# Side-chain chemistry of a minibinder against NPr

How does a small helical protein hold on to a surface where flexible methionines and small aliphatic side chains lie next to polar groups? It has to cover the nonpolar atoms closely without stripping water from polar ones that it cannot pair. This is the problem posed by a mostly helical site on NPr, an HPr-related protein of the bacterial phosphotransferase system.

Target sequence: MDKVCRKLIIRNKLGLHARAATKLAQLTQEFESDITVTQGEQCVNAASVMCLMLLASQQGKTVEVCAEGKDAQAALDAVSALFEDRFEEDE

Starting binder, 71 residues: SLNITPEQAARKFKALREVVKAGGLSPGFKRFLKRQVQRVLRIIVARGQTKDEYFDEFMRAYRDLIAELEQ

The two are predicted to dock like this:
């Protein structure tokens, strides 16, 4: 199974706070692939809301998202779309 | 490897409670989230942080969030 990675930019004003972290964790539940988010030396499982919030990523920061499993590319595309949509926040 | 203080945890739990109150989370996801929240309490206790000046605030935020997740 292939591992695919992409660097994504936090675009929403509030960054990876509770609501954004929850939306990302919920999205990962739709896929079989394991999804991780890496910022600097911190690498966390995207299914964990608490771990995502502890990254404390802010608007403008770059993270690396990796997916590994049967549906890895579809998972990464969905996560990319969520980031581009500012985690469904107006700003 | 959660590096979190009682003060930080209290703030995050309060924010997370508002997300849970807004609705839209499945029962299964709420159970999964509850396990994560319970793990934070176990970590804080294991580190001996029950005498931290923010521990009482943390426990209030914890209990409120657990109650919200159990609805």

The binder meets the site with two helices and nearby loops. One part of the target's surface runs from A18 to Q29, and the other from A47 to L54, including V49, M50 and M53. Each step makes one edit to the best design so far and is compared with it. All structures and outcomes here come from computational prediction, and none has been measured in an experiment.

## Step 1: F32L

Binder F32, on helix 2, rests against A47 in a target loop. The edit exchanges its aromatic ring for the smaller, branched side chain of leucine.

This is predicted to improve binding greatly, and F32L is carried forward. L32 lies against target Q29 instead of A47. Leucine probably fits this space more comfortably than the ring does, letting the helix settle against the target.

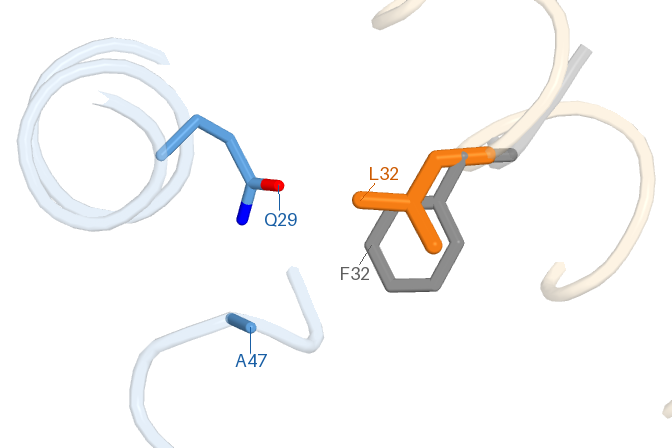
F32L near target Q29 and A47, with the old side chain in gray, the new one in orange and target residues in blue. The close-ups each come from a single predicted structure, whose polar contacts are dashed; some don't hold up in repeat predictions, and the text doesn't count them.

## Step 2: L16F

On helix 1, binder L16 touches target V49. Phenylalanine keeps the position nonpolar while making it larger and flatter.

The variant is predicted to bind much worse, so leucine stays. The model cannot place the binder with confidence, which leaves no new contacts to interpret. One possibility is that a rigid ring does not fit the space beside target V49.

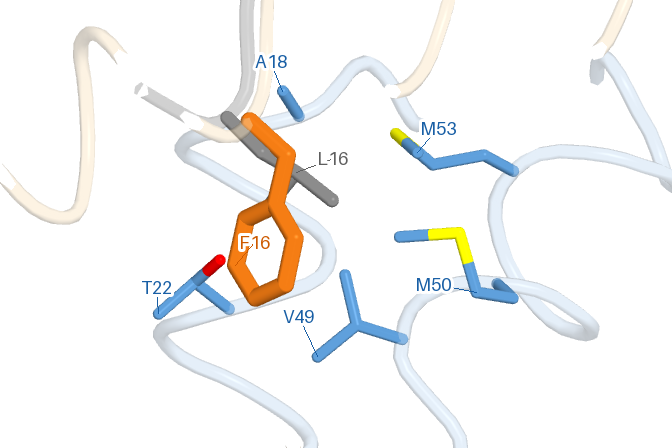
L16F shown with target A18, T22, V49, M50 and M53.

## Step 3: L16M

The same binder leucine, next to target V49, now becomes methionine, which is similar in volume but unbranched and more flexible.

By the model, this design is far less likely to bind, and it is set aside. M16 reaches target M50 and M53 as well as V49, so the contacts alone do not explain the loss. The site may prefer leucine's compact, branched shape. Touching more residues need not mean fitting them better.

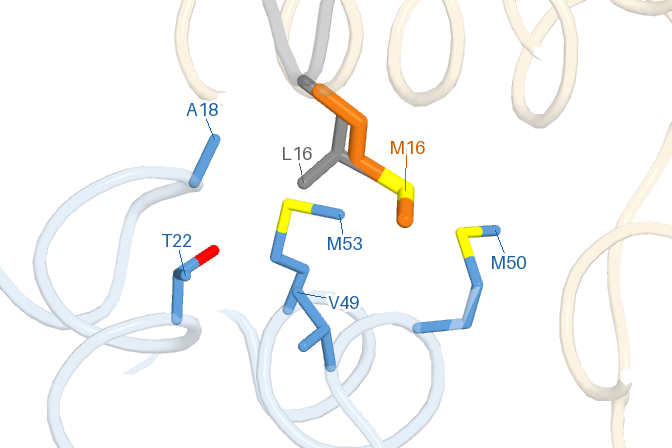
L16M among target residues A18, T22, V49, M50 and M53.

## Step 4: F13R

Binder F13, on helix 1, lays its ring against target M50. Arginine puts a long, positively charged side chain in its place.

The edit is predicted to impair binding severely and is not kept. No reliable arrangement of the complex emerges. Methionine generally pairs well with aromatic rings, and the likely cost is that of replacing such a partner with a charge that prefers water.

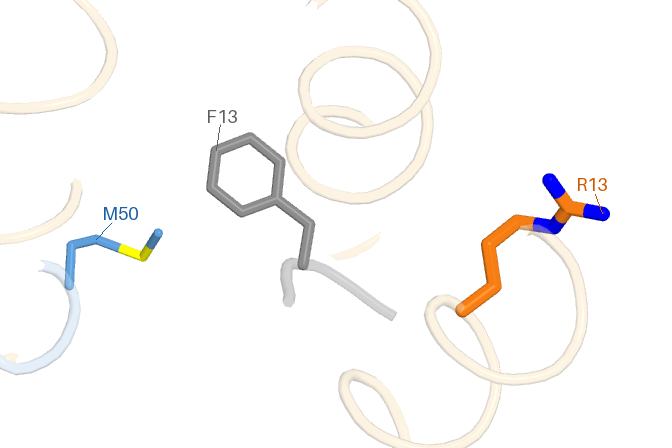
F13R beside target M50, with the variant laid onto the earlier design's pose.

## Step 5: Q36V

Binder Q36, on helix 2, touches target S48 and forms hydrogen bonds to the backbone of target A47 and V49. The edit substitutes a short, nonpolar valine.

Predicted binding is much worse, and glutamine is retained. The binder's placement becomes uncertain. A valine side chain cannot form hydrogen bonds, so the result suggests that the glutamine amide helps to position helix 2 while satisfying exposed backbone groups on the target.

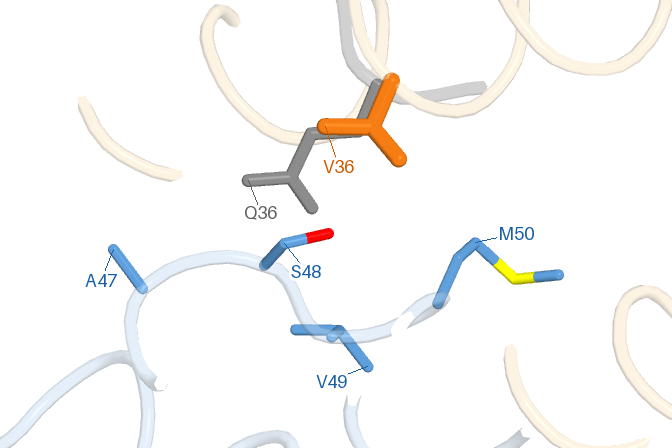
Q36V with target A47, S48, V49 and M50.

## Step 6: L16Y

Tyrosine replaces binder L16, bringing a ring and a hydroxyl group to the position that contacts target V49.

The model makes this variant far less likely to bind, and the best design so far stands. The binder adopts a different pose, in which Y16 has no consistent contact with the target. A reasonable inference is that the original arrangement does not readily accommodate so large a side chain.

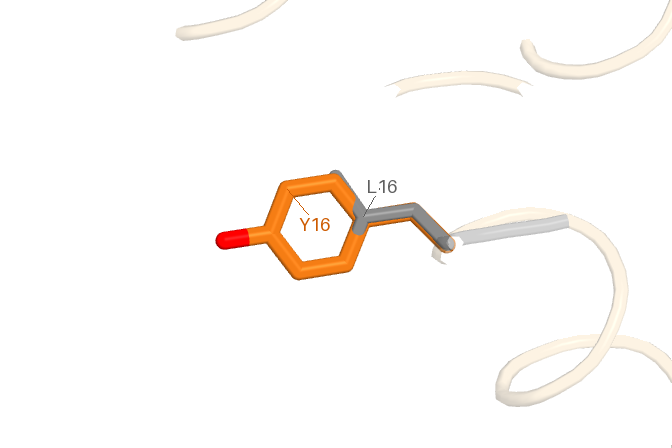
L16Y with the old binder laid onto the new pose and no target residue close enough to draw.

## Step 7: F29L

Binder F29, on helix 2, spans T22, A25, Q26 and Q29 along a target helix. Leucine offers a smaller hydrophobic surface there.

This design is predicted to bind worse, so F29 remains. L29 touches only target Q26, and binder L32 loses its contact with target Q29, although the backbone of binder S26 gains a hydrogen bond to target Q26. Leucine seems too small to cover the stretch that the ring spans.

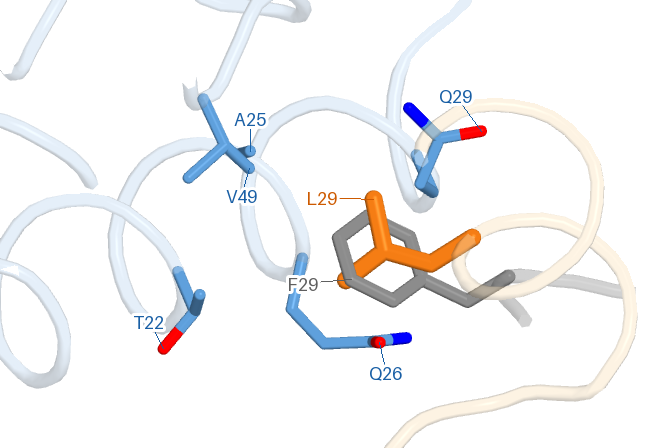
F29L facing target T22, A25, Q26, Q29 and V49.

## Step 8: R39E

Binder R39 sits on helix 2 and makes no lasting contact with the target. Glutamate reverses its charge.

The edit is predicted to improve binding, and it joins F32L in the best design so far. E39 also has no stable target contact, but elsewhere the backbone of binder S26 gains a hydrogen bond to target Q26. That bond appeared in step 7 too, so it does not guarantee a gain. Longer-range electrostatics or a small shift within the binder could be responsible, and the contacts leave the question open.

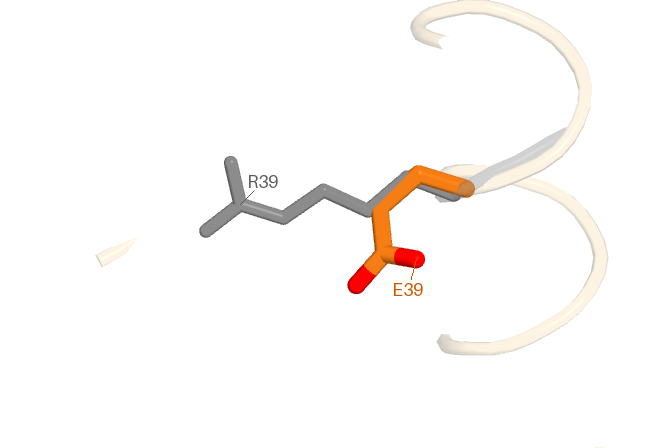
R39E on the binder, with no target residue near enough to be shown.

## Step 9: F29L with E39 in place

Leucine is tried at binder position 29 again, now in the design carrying R39E. The phenylalanine it replaces still lies across target T22, A25, Q26 and Q29.

Once more the edit is predicted to impair binding, and it is dropped. L29 keeps target A25 and Q26 but gives up T22 and Q29. New contacts from binder L16 to target A18 and from binder L32 to target A47 apparently do not compensate. The agreement between two backgrounds supports the idea that the ring's breadth matters.

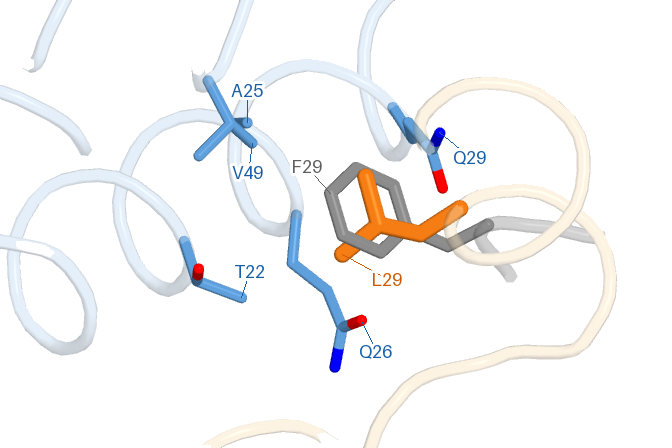
F29L in the design carrying E39, with target T22, A25, Q26, Q29 and V49.

## Step 10: F29W

Here binder F29 becomes tryptophan, presenting a larger, two-ring system to target T22, A25, Q26 and Q29.

The variant is predicted to bind far worse and is not carried forward. W29 keeps all of those neighbors and adds target V49, while binder L16 gains target A18. In the nearby binder loop, however, L25 loses target T22 and S26 loses its backbone hydrogen bond to target Q26. The extra bulk may push that loop away from the target helix.

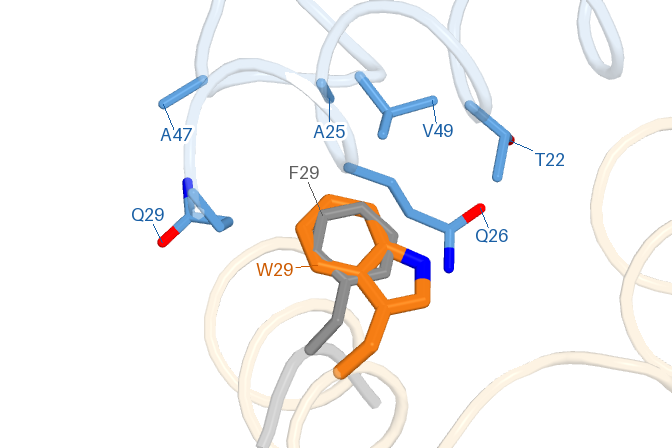
F29W alongside target T22, A25, Q26, Q29, A47 and V49.

## Step 11: F29D

Aspartate, short and negatively charged, takes the place of the binder ring that covers target T22, A25, Q26 and Q29.

Binding becomes much less likely, by the model, and phenylalanine is kept. The prediction offers no dependable pose. Aspartate probably forfeits the packing and is also costly to remove from water. Threonine and glutamine are polar, but they have carbon atoms against which a ring can rest.

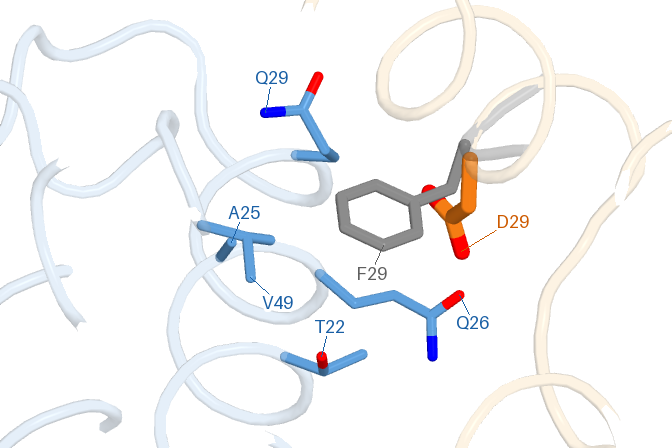
F29D laid onto the earlier design's pose, with target T22, A25, Q26, Q29 and V49.

## Step 12: K12F

Binder K12, on helix 1, lies along target M50, M53 and L54. Phenylalanine removes the charge and replaces the flexible chain with a ring.

The resulting design is predicted to bind better, so K12F is carried forward with F32L and R39E. F12 contacts target M53 and L54 but no longer M50, while binder L16 gains target A18 and M50. This nonpolar patch plausibly suits a ring better than a chain with a charged tip, and helix 1 may sit more snugly as a result.

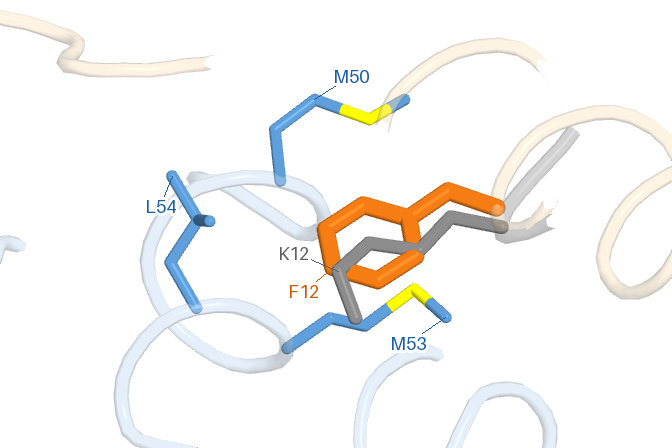
K12F next to target M50, M53 and L54.

## Step 13: L16K

In the best design so far, binder L16 is surrounded by target A18, V49, M50 and M53. The edit introduces lysine, a long chain ending in a positive charge.

A large loss of binding is predicted, and leucine holds its place. The model finds no convincing way to seat the binder. None of these target side chains can neutralize a charge, so burying lysine among them is probably unfavorable, in addition to the loss of leucine's shape.

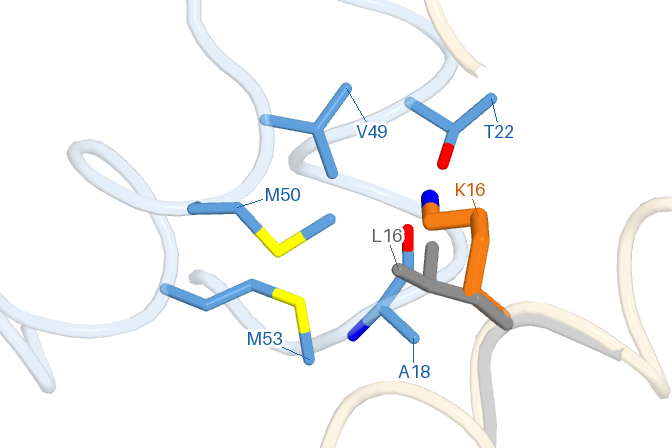
L16K laid onto the earlier design's pose, with target A18, V49, M50 and M53.

## Step 14: E7R

Binder E7, early in helix 1, has no persistent contact with the target. Arginine switches it from negative to positive.

Predicted binding is essentially unchanged, and the edit is not adopted. R7 does not engage the target either, which probably explains the indifference. Set beside step 8, this shows that charge reversals outside the contact surface need to be judged individually.

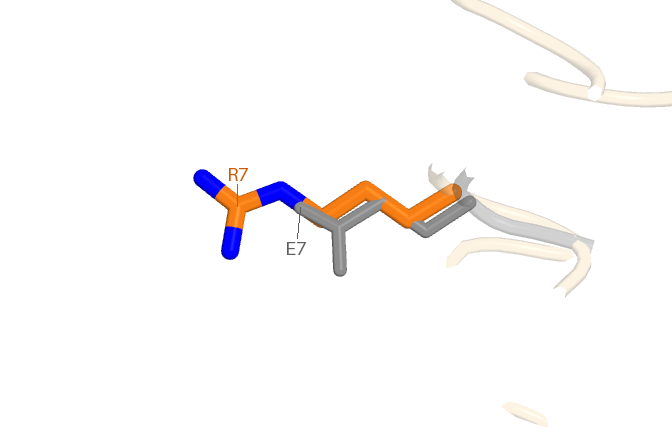
E7R on the binder, with no target residue within drawing range.

## Step 15: F29Q

Binder F29, still against target T22, A25, Q26 and Q29, is changed to glutamine, which is polar but uncharged.

This edit is predicted to impair binding strongly and is discarded. The modelled complex is too uncertain for its contacts to be read. Because a neutral side chain also fares badly, charge is unlikely to be the whole explanation for F29D. Both edits remove a broad hydrophobic surface.

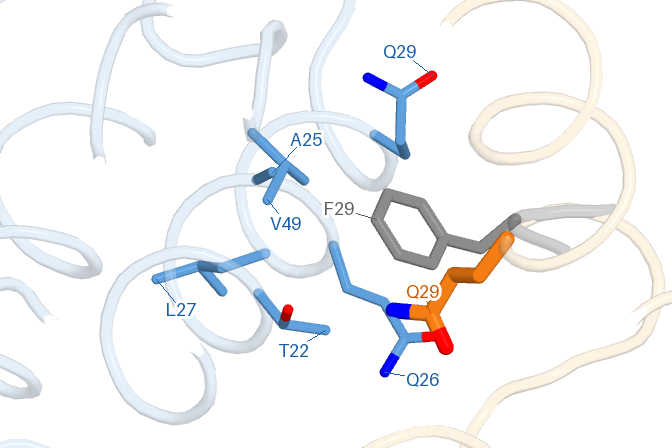
F29Q laid onto the earlier design's pose, with target T22, A25, Q26, L27, Q29 and V49.

## Step 16: L16Y with F12 and E39 in place

Tyrosine returns to binder position 16, this time in a design where leucine contacts target A18, V49, M50 and M53.

The variant is predicted to bind much worse, and L16 is retained. Y16 keeps those neighbors and forms a hydrogen bond to the backbone of target V49, and binder F12 gains target M50. Elsewhere, binder L25 loses target T22, binder L33 loses target V49, and the backbone hydrogen bond from binder S26 to target Q26 disappears. The ring appears to make room for itself at the expense of the wider interface.

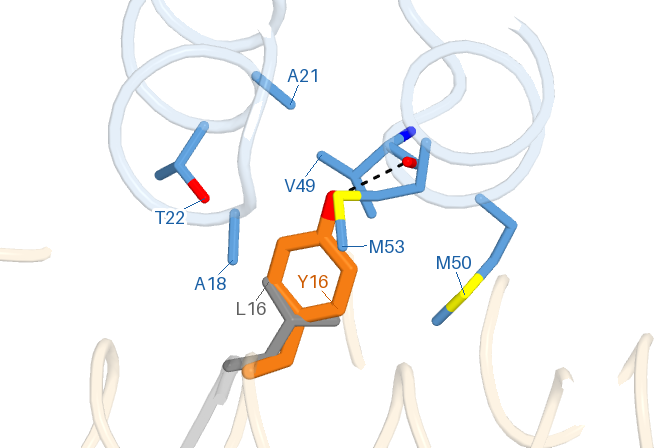
L16Y in the design carrying F12 and E39, with target A18, A21, T22, V49, M50 and M53.

## The design with K12F, F32L and R39E

The best design overall carries K12F, F32L and R39E. It is predicted to bind far better than the starting design, and its interface is modelled with confidence.

Final sequence: SLNITPEQAARFFKALREVVKAGGLSPGFKRLLKRQVQEVLRIIVARGQTKDEYFDEFMRAYRDLIAELEQ

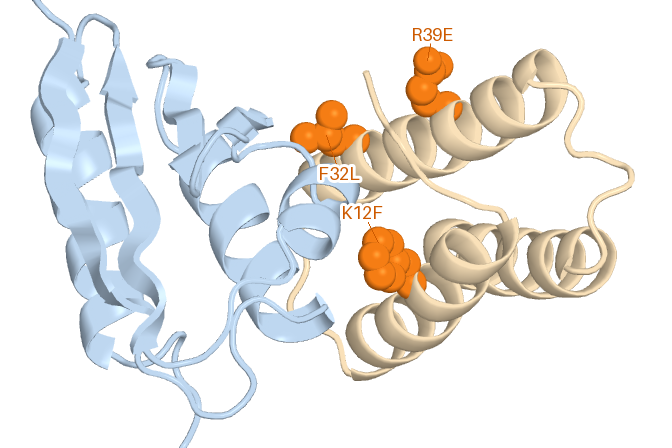
The whole final complex, with the target in pale blue, the binder in pale orange and the side chains that differ from the start as orange spheres.

## What this target wants from a binder

The predictions favor nonpolar cover for target V49, M50, M53 and L54. On binder helix 1, that means phenylalanine at positions 12 and 13 and leucine at 16, where aromatic, unbranched and charged replacements all fare much worse. Binder L2, I4, V19, L25, L33 and V40 add further nonpolar contacts, though no edit tests them.

On helix 2, the model prefers phenylalanine at position 29 to span the target helix, leucine over phenylalanine at 32, and glutamine at 36 for hydrogen bonds to the target backbone. Outside the contact surface it favors glutamate over arginine at 39, for reasons that remain unclear.

The predictions argue against charge at binder positions 13, 16 and 29, against a smaller or polar side chain at 29, and against trading the amide at 36 for valine. They also disfavor extra bulk at 16 and 29, where a larger ring can gain local contacts while the rest of the interface loosens.